# Substitutions in an antibody Fv modelled against a SnoaL-like polyketide cyclase

The target was a SnoaL-like polyketide cyclase from unclassified Cyanobacteriota.

Target sequence: MTYRSTEQVFRDHLALAQAGDVETDLARNFAPDCVPLTRFGTFMGHAGVRDVAQLVAEQLGPATYDYKTVGWSGELAFLEWTAATDRATIPDGADSFLIQAGQIRAMTIHDSVYPPSTASPQE

Starting heavy and light variable domains, each numbered sequentially: VH: EVQLVESGGGLVRPGRSLRLSCTVSGFSSSLLIVSWVRQAPGKGLEWISFIMSISSSVTKEYAASVKGRFTISRDDSKNIAYLQMNSLKTEDTAVYYCTRIRLLLLLGLPSLPFDVWGQGTTVTVSS VL: DIQMTQSPSSLSASVGDRVTITCRTSQDIKYLLAWYQQKPGKAPKLLIFDATTLETGVPSRFSGSGSGTVFTLTISSLQPEDFAAYYCQQSFYGRLTFGQGTRLEIK

A model of the two together, with the target as the first chain:
């Protein structure tokens, strides 16, 4: 059986996350028992990923993410990202991913949320 | 779109108990922070309680005026939150609103605005 | 608990007026303040959160300012639908509190 590479899974995840298509992303890219590790704690499975996606969406409202650094090596993938909306600015988004057998098995998410008027990442 | 519908209000005598329910719809995530806010006739808003479930942690908080008498809970399988009100007093007479709290972590500080409100259910405590 | 005092308690104004409502807190709450509008017989509606951020769908004539212990809600050109009660609310401390309310009435 041939699995998608780390790069293939990661790039597909990034495209689907940008489109806000959480359900397709879960079905194609996330292991059923995947583990997100976040500043809110540890989450489990697809339900956990939905909750994390909702937490980020609640901070920003409608957003377009700016992917700054995209990299992978072996089973690891890394993302730096920013977002700025009417609700908030996140200047320091950083995610990591463990990708095995064509699926995301675990991830970490870091972000700091700033007011929209004082934390523009382009200052 | 998230909607909240309260039920269980009514007329009750002092010292008795009443349970309010809040049915949540339009929300498919287990991540839901529910709160109760009341408003006595002709008076302002008073926050009563919230229940917050994040990952495996459950946090409940109560206003001093109701702590020890009221209990907040939720049944995740039914998308329903409850407010059990014991030892009711005439001062508890109010419209009770079920609300959703949006958890915002701005500059590392938790912000808890009430972004969705039900229509309210009336509780009257009178002999 | 944090004491929150709104001023004025009531206010009469005309359509087109600029209106300012102040919320003062007994302790520093940083920027963790929200404003609500409540029309008679209706549930409150979130207008502003985190002191200055406008909730989606709220008209741009509403604005918030302040930090620390003094906050203001401003309506730049009053419309007929703005005659309502207004409440501030803090969330810096775990026991959430509201101001006593400000009633805005037509002159």
């Amino acid at each position: 059986m041939t699995y998608r590479s780390t790069e293939q899974v990661f790039r597909d995840h990034l495209a689907l996350a940008q489109a806000g298509d959480v359900e397709t992303d879960l079905a194609r890219n996330f292991a059923p028992d995947c583990v997100p590790l976040t500043r809110f704690g540890t989450f489990m499975g697809h339900a956990g990923v939905r909750d994390v996606a909702q937490l980020v969406a609640e901070q920003l409202g409608p957003a377009t993410y700016d992917y700054k650094t995209v990299g992978w090596s072996g089973e690891l993938a890394f993302l730096e990202w920013t977002a700025a909306t009417d609700r908030a600015t996140i200047p320091d988004g950083a995610d990591s991913f463990l990708i095995q057998a064509g699926q995301i098995r675990a991830m970490t998410i870091h972000d700091s949320v700033y007011p929209p008027s004082t934390a523009s990442p382009q200052e | 779109e998230v909607q909240l519908v309260e039920s269980g209000g009514g007329l009750v005598r002092p010292g008795r108990s009443l349970r309010l329910s809040c049915t949540v719809s339009g929300f498919s995530s287990s991540l839901l922070i529910v709160s109760w806010v009341r408003q006595a006739p002709g008076k302002g808003l008073e926050w009563i309680s919230f229940i917050m479930s994040i990952s495996s942690s459950v946090t409940k908080e109560y206003a001093a005026s109701v702590k020890g008498r009221f209990t907040i809970s939720r049944d995740d399988s039914k998308n329903i939150a409850y407010l059990q009100m014991n030892s009711l007093k005439t001062e508890d007479t109010a419209v009770y609103y079920c609300t959703r709290i949006r958890l915002l972590l701005l500059l590392g500080l938790p912000s808890l605005p009430f972004d969705v409100w039900g229509q309210g259910t009336t509780v009257t405590v009178s002999s | 608990d944090i004491q929150m005092t709104q001023s004025p308690s009531s206010l009469s104004a005309s359509v087109g007026d600029r209106v300012t409502i102040t919320c003062r807190t007994s302790q520093d709450i940083k920027y963790l303040l929200a404003w609500y509008q409540q029309k008679p017989g209706k549930a409150p509606k979130l207008l502003i959160f985190d002191a200055t951020t406008l909730e989606t769908g709220v008209p741009s004539r509403f604005s918030g300012s302040g930090s620390g212990t003094v906050f203001t809600l401003t309506i730049s050109s009053l419309q007929p639908e703005d005659f309502a009660a207004y409440y501030c609310q803090q969330s810096f401390y775990g026991r959430l509190t509201f101001g006593q309310g400000t009633r805005l009435e037509i002159k």

All structures and binding effects here are model predictions, and experiments might show otherwise.

## Heavy I54M

In the heavy I54M design, predicted binding was weaker than in the starting sequence, which served as the baseline. Heavy I54, in CDR-H2, had rested against target F40. The methionine design could not be placed reliably, but a compact, branched side chain may suit that ring better than a long, flexible one. Isoleucine was retained.

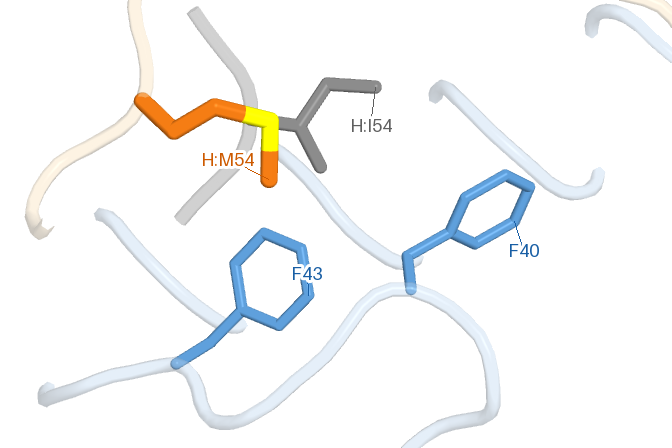
Heavy I54M is laid onto the baseline pose, with the old side chain in gray, the new one in orange, and target F40 and F43 in blue. In every panel, a dashed line is a polar contact in that particular model; the discussion ignores those that don't recur across predictions.

## Light F49W + T56E

The model estimated that light F49W + T56E diminished binding, and the pair was dropped. Target R87 had lain against light framework residue F49 and formed a hydrogen bond with light T56 in CDR-L2. Glutamate can pair with arginine and tryptophan can stack on it, yet no dependable complex emerged. Either substitution could have caused the loss.

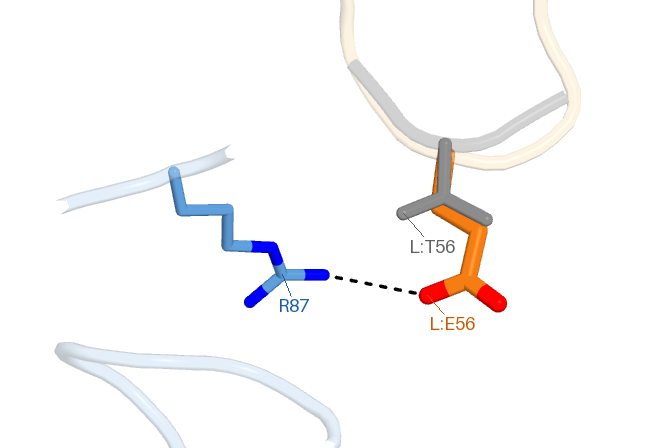
Light T56E is shown with target R87.

## Heavy L105S + light E55Q

The design bearing heavy L105S + light E55Q was predicted to underperform the baseline and was not kept. Heavy L105, in CDR-H3, had pressed against target R39 and F40 while its backbone hydrogen-bonded to target Q59. Light E55, in CDR-L2, had only grazed target R87. Loss of the leucine's nonpolar surface was a plausible cause, although the new geometry was uncertain and the two effects were not separated.

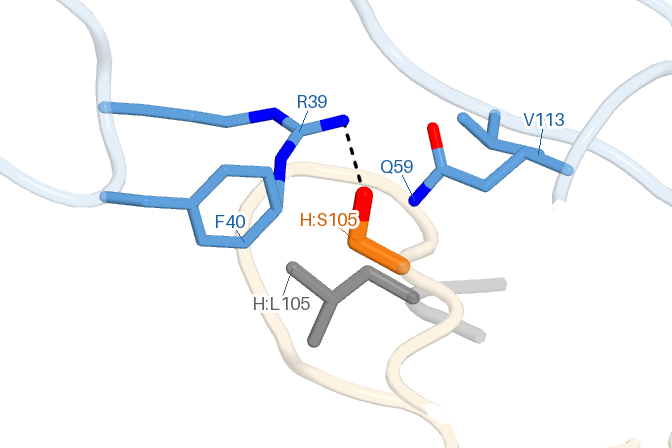
Heavy L105S is shown with target R39, F40, Q59 and V113.

## Heavy L31D

Predicted affinity after heavy L31D stood below that of the baseline. This CDR-H1 leucine had lain against target D51 and L55 on a helix. The new contacts could not be established, but aspartate probably removed nonpolar packing while bringing a negative charge close to that of target D51. Leucine stayed.

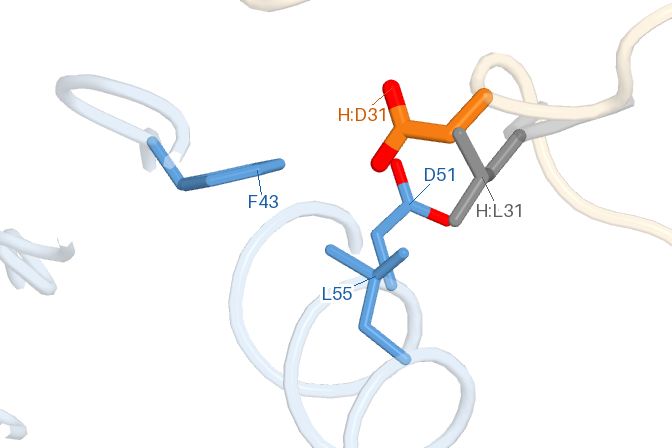
Heavy L31D is overlaid on the baseline pose with target F43, D51 and L55.

## Heavy L107G

When heavy L107G was assessed, computed binding fell short of the baseline, which was retained. Heavy L107, in CDR-H3, had made a main-chain hydrogen bond with the backbone of target V113 and leaned on target Y114 and P115. The glycine design gave no trustworthy arrangement. Glycine has no side chain to pack, and its flexibility may also have loosened the backbone pairing.

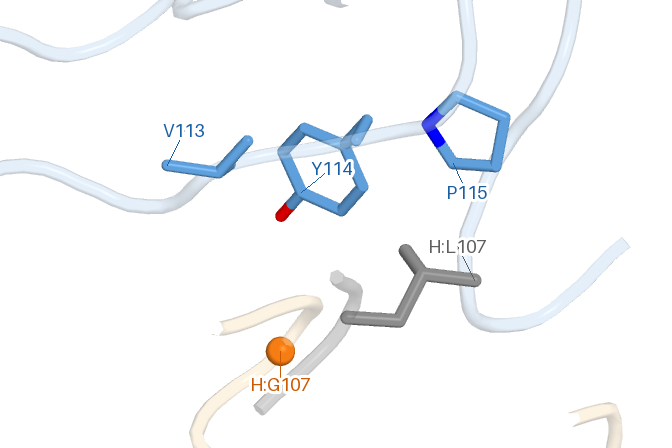
Heavy L107G is shown with target V113, Y114 and P115.

## Heavy L105Y

Next came heavy L105Y. It helped predicted binding and entered the baseline. Like leucine, the tyrosine touched target F40 and hydrogen-bonded through its backbone to target Q59. Its contact with target R39 lapsed, however, and heavy L103 lost both its packing against target F40 and its backbone bond to target Q59. These losses did not explain the gain; an aromatic ring may simply have been a better partner for the target phenylalanine.

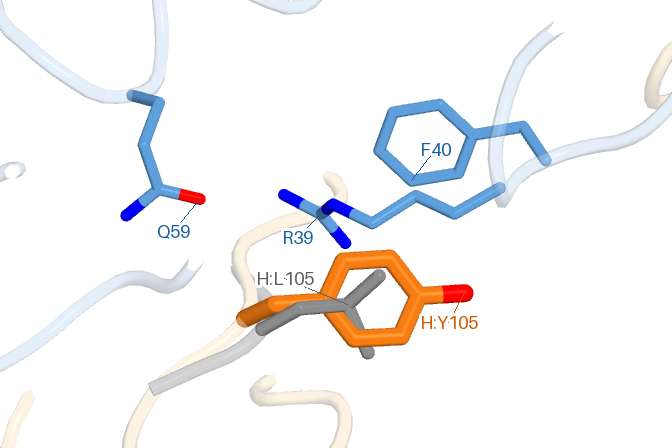
Heavy L105Y is shown with target R39, F40 and Q59.

## Heavy S55A

In the heavy S55A design, the modelled association was stronger than in the baseline, and the substitution was carried forward with heavy L105Y. The CDR-H2 serine had sat against target G41 and F43 and hydrogen-bonded to the backbone of target T42. Alanine kept the packing and gave up the bond. That bond may not have repaid the cost of stripping water from a hydroxyl group beside an aromatic ring.

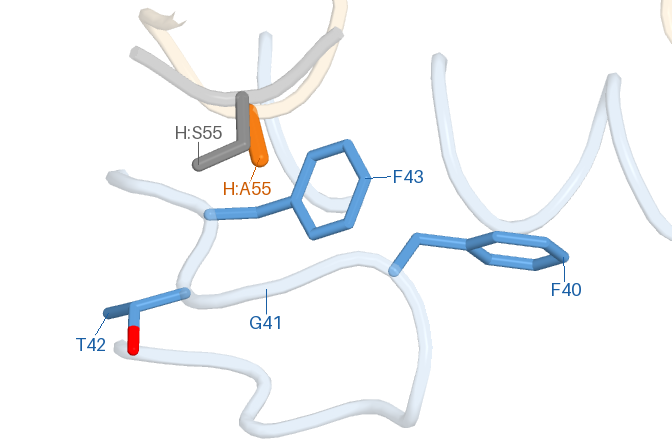
Heavy S55A is shown with target F40, G41, T42 and F43.

## Heavy L104A + light T53K

The model estimated that heavy L104A + light T53K greatly diminished binding, so neither was kept. Heavy L104, in CDR-H3, had contacted target E58 and Q59, and light T53, in CDR-L2, had contacted target R87. No credible binding mode was found afterwards. Alanine may have sacrificed packing along the helix, and lysine may have been repelled by the target arginine, but their shares in the loss were unknown.

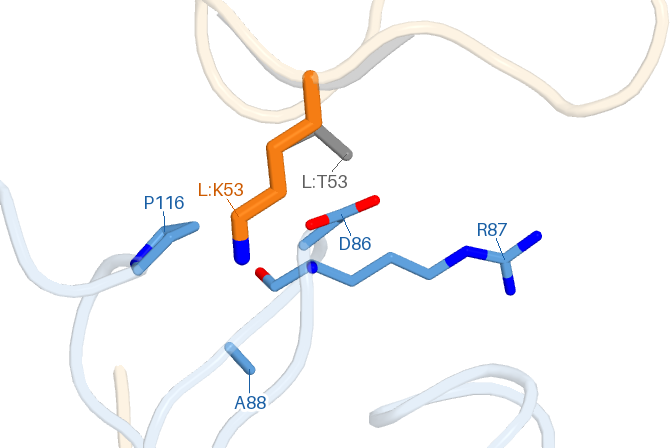
Light T53K is overlaid on the baseline pose with target D86, R87, A88 and P116.

## Heavy Y105H

The design bearing heavy Y105H was predicted to underperform the baseline by a wide margin. Tyrosine had supplied packing against target F40 and a backbone bond to target Q59, whereas the histidine's position remained unresolved. Together with the leucine and serine designs, this suggested a need for ample nonpolar surface, which a smaller, more polar ring could not provide. Tyrosine was retained.

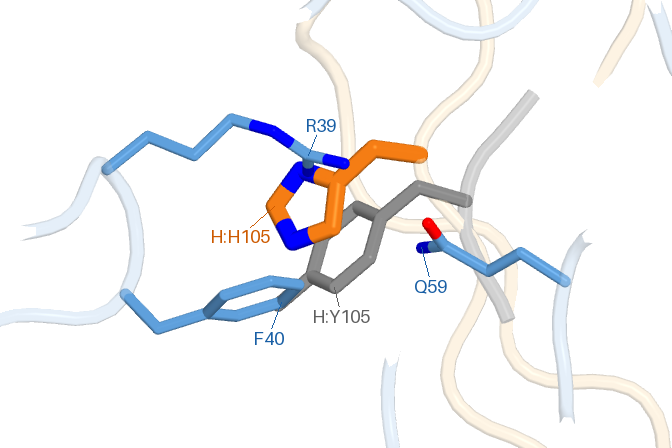
Heavy Y105H is shown with target R39, F40 and Q59.

## Heavy F27T

Computed affinity after heavy F27T stood far below that of the baseline. The CDR-H1 phenylalanine had rested on target Q54, while threonine made no lasting contact. Heavy L31 also lost its packing against target D51 and L55 and its backbone bond to that aspartate. Heavy L32 now met target Q54 and L55, and heavy L103 regained its backbone bond to target Q59, but these did not compensate. The phenylalanine, which was kept, may have helped to hold CDR-H1 in shape.

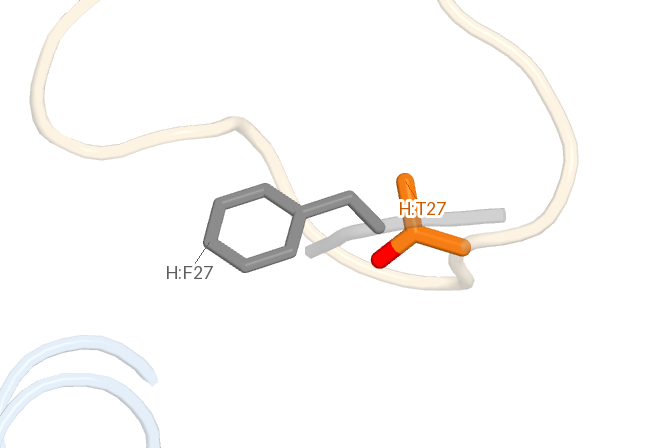
Heavy F27T is shown with the previous binder laid onto the new pose and no target residue near enough to draw.

## Heavy A55Q + L106I

On assessment, heavy A55Q + L106I trailed the baseline in predicted binding and was set aside. The glutamine still touched target F43 but lost alanine's contact with target G41. In CDR-H3, the isoleucine preserved leucine's contacts with target Y114 and P115 and added target V113. Heavy L103 recovered its backbone bond to target Q59 but left target L55. Glutamine may have been too large to sit close to the target loop, although its effect was not isolated.

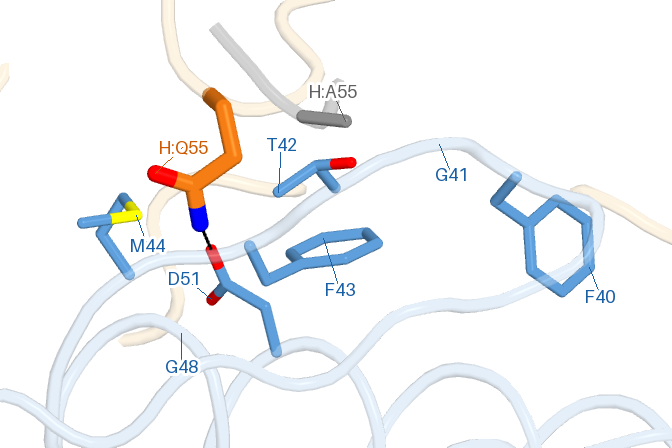
Heavy A55Q is shown with target F40 through M44, G48 and D51.

## Heavy R102D + light F49W

Heavy R102D was then combined with light F49W. The pair hurt predicted binding severely and was discarded. Heavy R102, in CDR-H3, had lain against target E58 and near the like charge of target R87, which light F49 contacted. Aspartate could have relieved that repulsion only to create another with target E58, though the complex was too uncertain to tell. Light F49W had now appeared in two losing designs, in neither case alone.

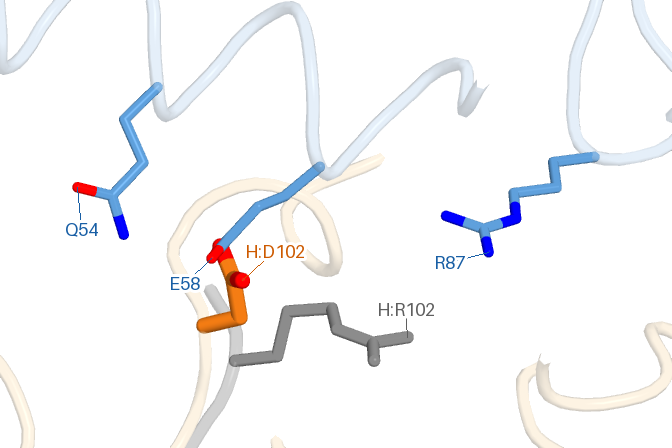
Heavy R102D is overlaid on the baseline pose with target Q54, E58 and R87.

## Heavy A55I

In the heavy A55I design, predicted binding was far weaker than in the baseline. Alanine had fitted against target G41 and F43, but the isoleucine design found no well-defined placement. Greater hydrophobicity was evidently not enough. Read alongside serine and glutamine, the result suggested a tight space best filled by a methyl group, and alanine remained.

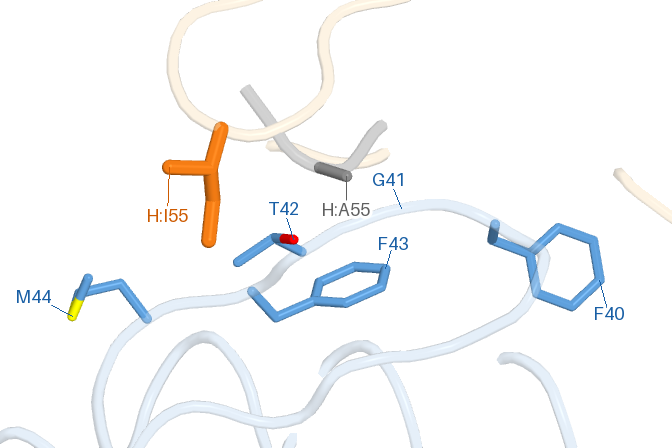
Heavy A55I is shown with target F40 through M44.

## Light E55W

The model estimated that light E55W sharply diminished binding, and glutamate was retained. It had made only glancing contact with target R87, and no reliable structure was obtained with tryptophan, so the contacts did not account for so large an effect. The acid may have offset nearby positive charge, or the bulky indole may have disturbed neighbouring loops.

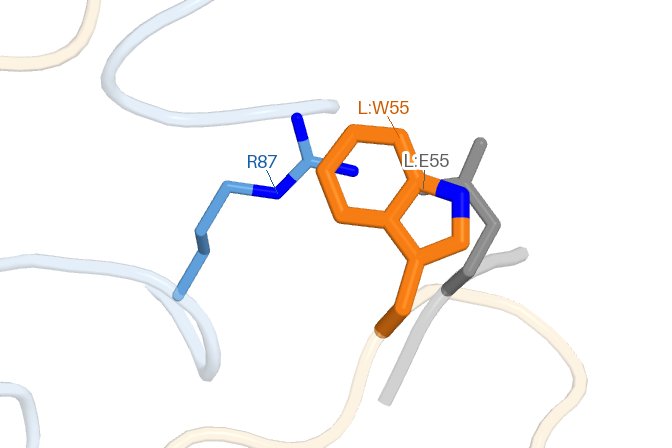
Light E55W is shown with target R87.

## Heavy L32F + I33L

The design bearing heavy L32F + I33L outperformed the baseline in predicted binding and replaced it. Neither CDR-H1 position touched the target consistently, before or after. Elsewhere, heavy S28 gained a hydrogen bond to target D51, and heavy L103 returned to target F40. Heavy F27 left target Q54, heavy L31 lost its backbone bond to target D51, and heavy L104 left target E58. The benefit was probably indirect, through a reshaping of the loops, and could not be assigned to either substitution.

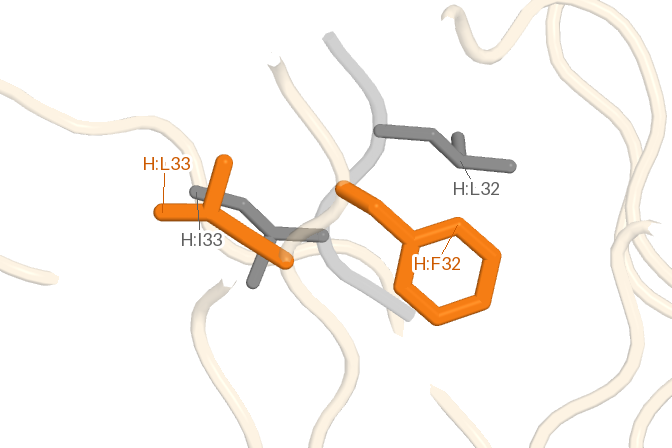
Heavy L32F + I33L is shown with no target residue near enough to draw.

## The resulting design

The best design carried heavy L32F + I33L + S55A + L105Y with an unchanged light chain, and was predicted to bind far better than the starting Fv.

Its sequence: VH: EVQLVESGGGLVRPGRSLRLSCTVSGFSSSLFLVSWVRQAPGKGLEWISFIMSIASSVTKEYAASVKGRFTISRDDSKNIAYLQMNSLKTEDTAVYYCTRIRLLYLLGLPSLPFDVWGQGTTVTVSS VL: DIQMTQSPSSLSASVGDRVTITCRTSQDIKYLLAWYQQKPGKAPKLLIFDATTLETGVPSRFSGSGSGTVFTLTISSLQPEDFAAYYCQQSFYGRLTFGQGTRLEIK

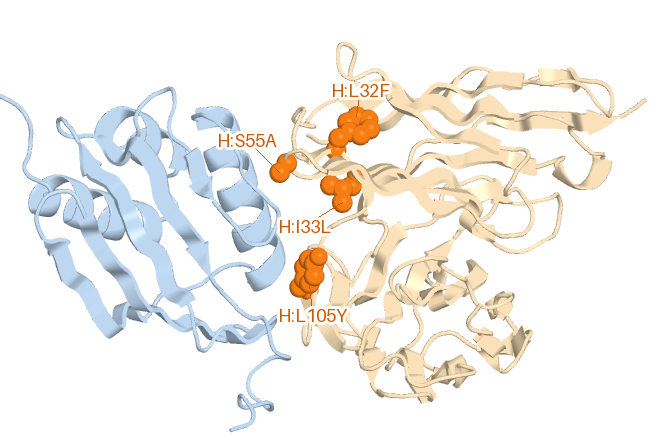
The whole final complex is shown with the target in pale blue, the binder in pale orange, and the side chains that differ from the start as orange spheres.

## What the predictions favored

At the target loop from R39 to F43, the predictions favored largely nonpolar side chains of the appropriate size. Target F40 was met by heavy I54, L103 and Y105. Tyrosine did better than leucine at heavy 105 and much better than histidine, while isoleucine was preferred to methionine at heavy 54. Heavy 55, facing target G41 and F43, was best served by alanine, even at the price of a hydrogen bond.

Along the target helix, the favored surface was mixed. Heavy S28 and S30 offered hydrogen bonds to target D51, while heavy L31, L103 and L104 covered target L55 and Q59 between them, and the backbone of heavy Y105 bonded to target Q59. Target E58 formed a salt bridge with heavy R100 and lay against heavy R102. Heavy F27 and the heavy F32 and L33 pair seemed to support this surface indirectly.

Near the target's C-terminus, heavy L106 and L107 packed against target Y114 and P115, with light Y31 also touching the proline and heavy L107 pairing with the backbone of target V113. Target R87 was held by the uncharged light F49, T53 and T56.

The predictions argued against bulk at heavy 55, an acid at heavy 31, threonine at heavy 27, glycine at heavy 107 and tryptophan at light 55. Less firmly, because the evidence came from paired substitutions, they discouraged shortening heavy L104, reversing the charge of heavy R102, enlarging light F49 and adding charges around target R87.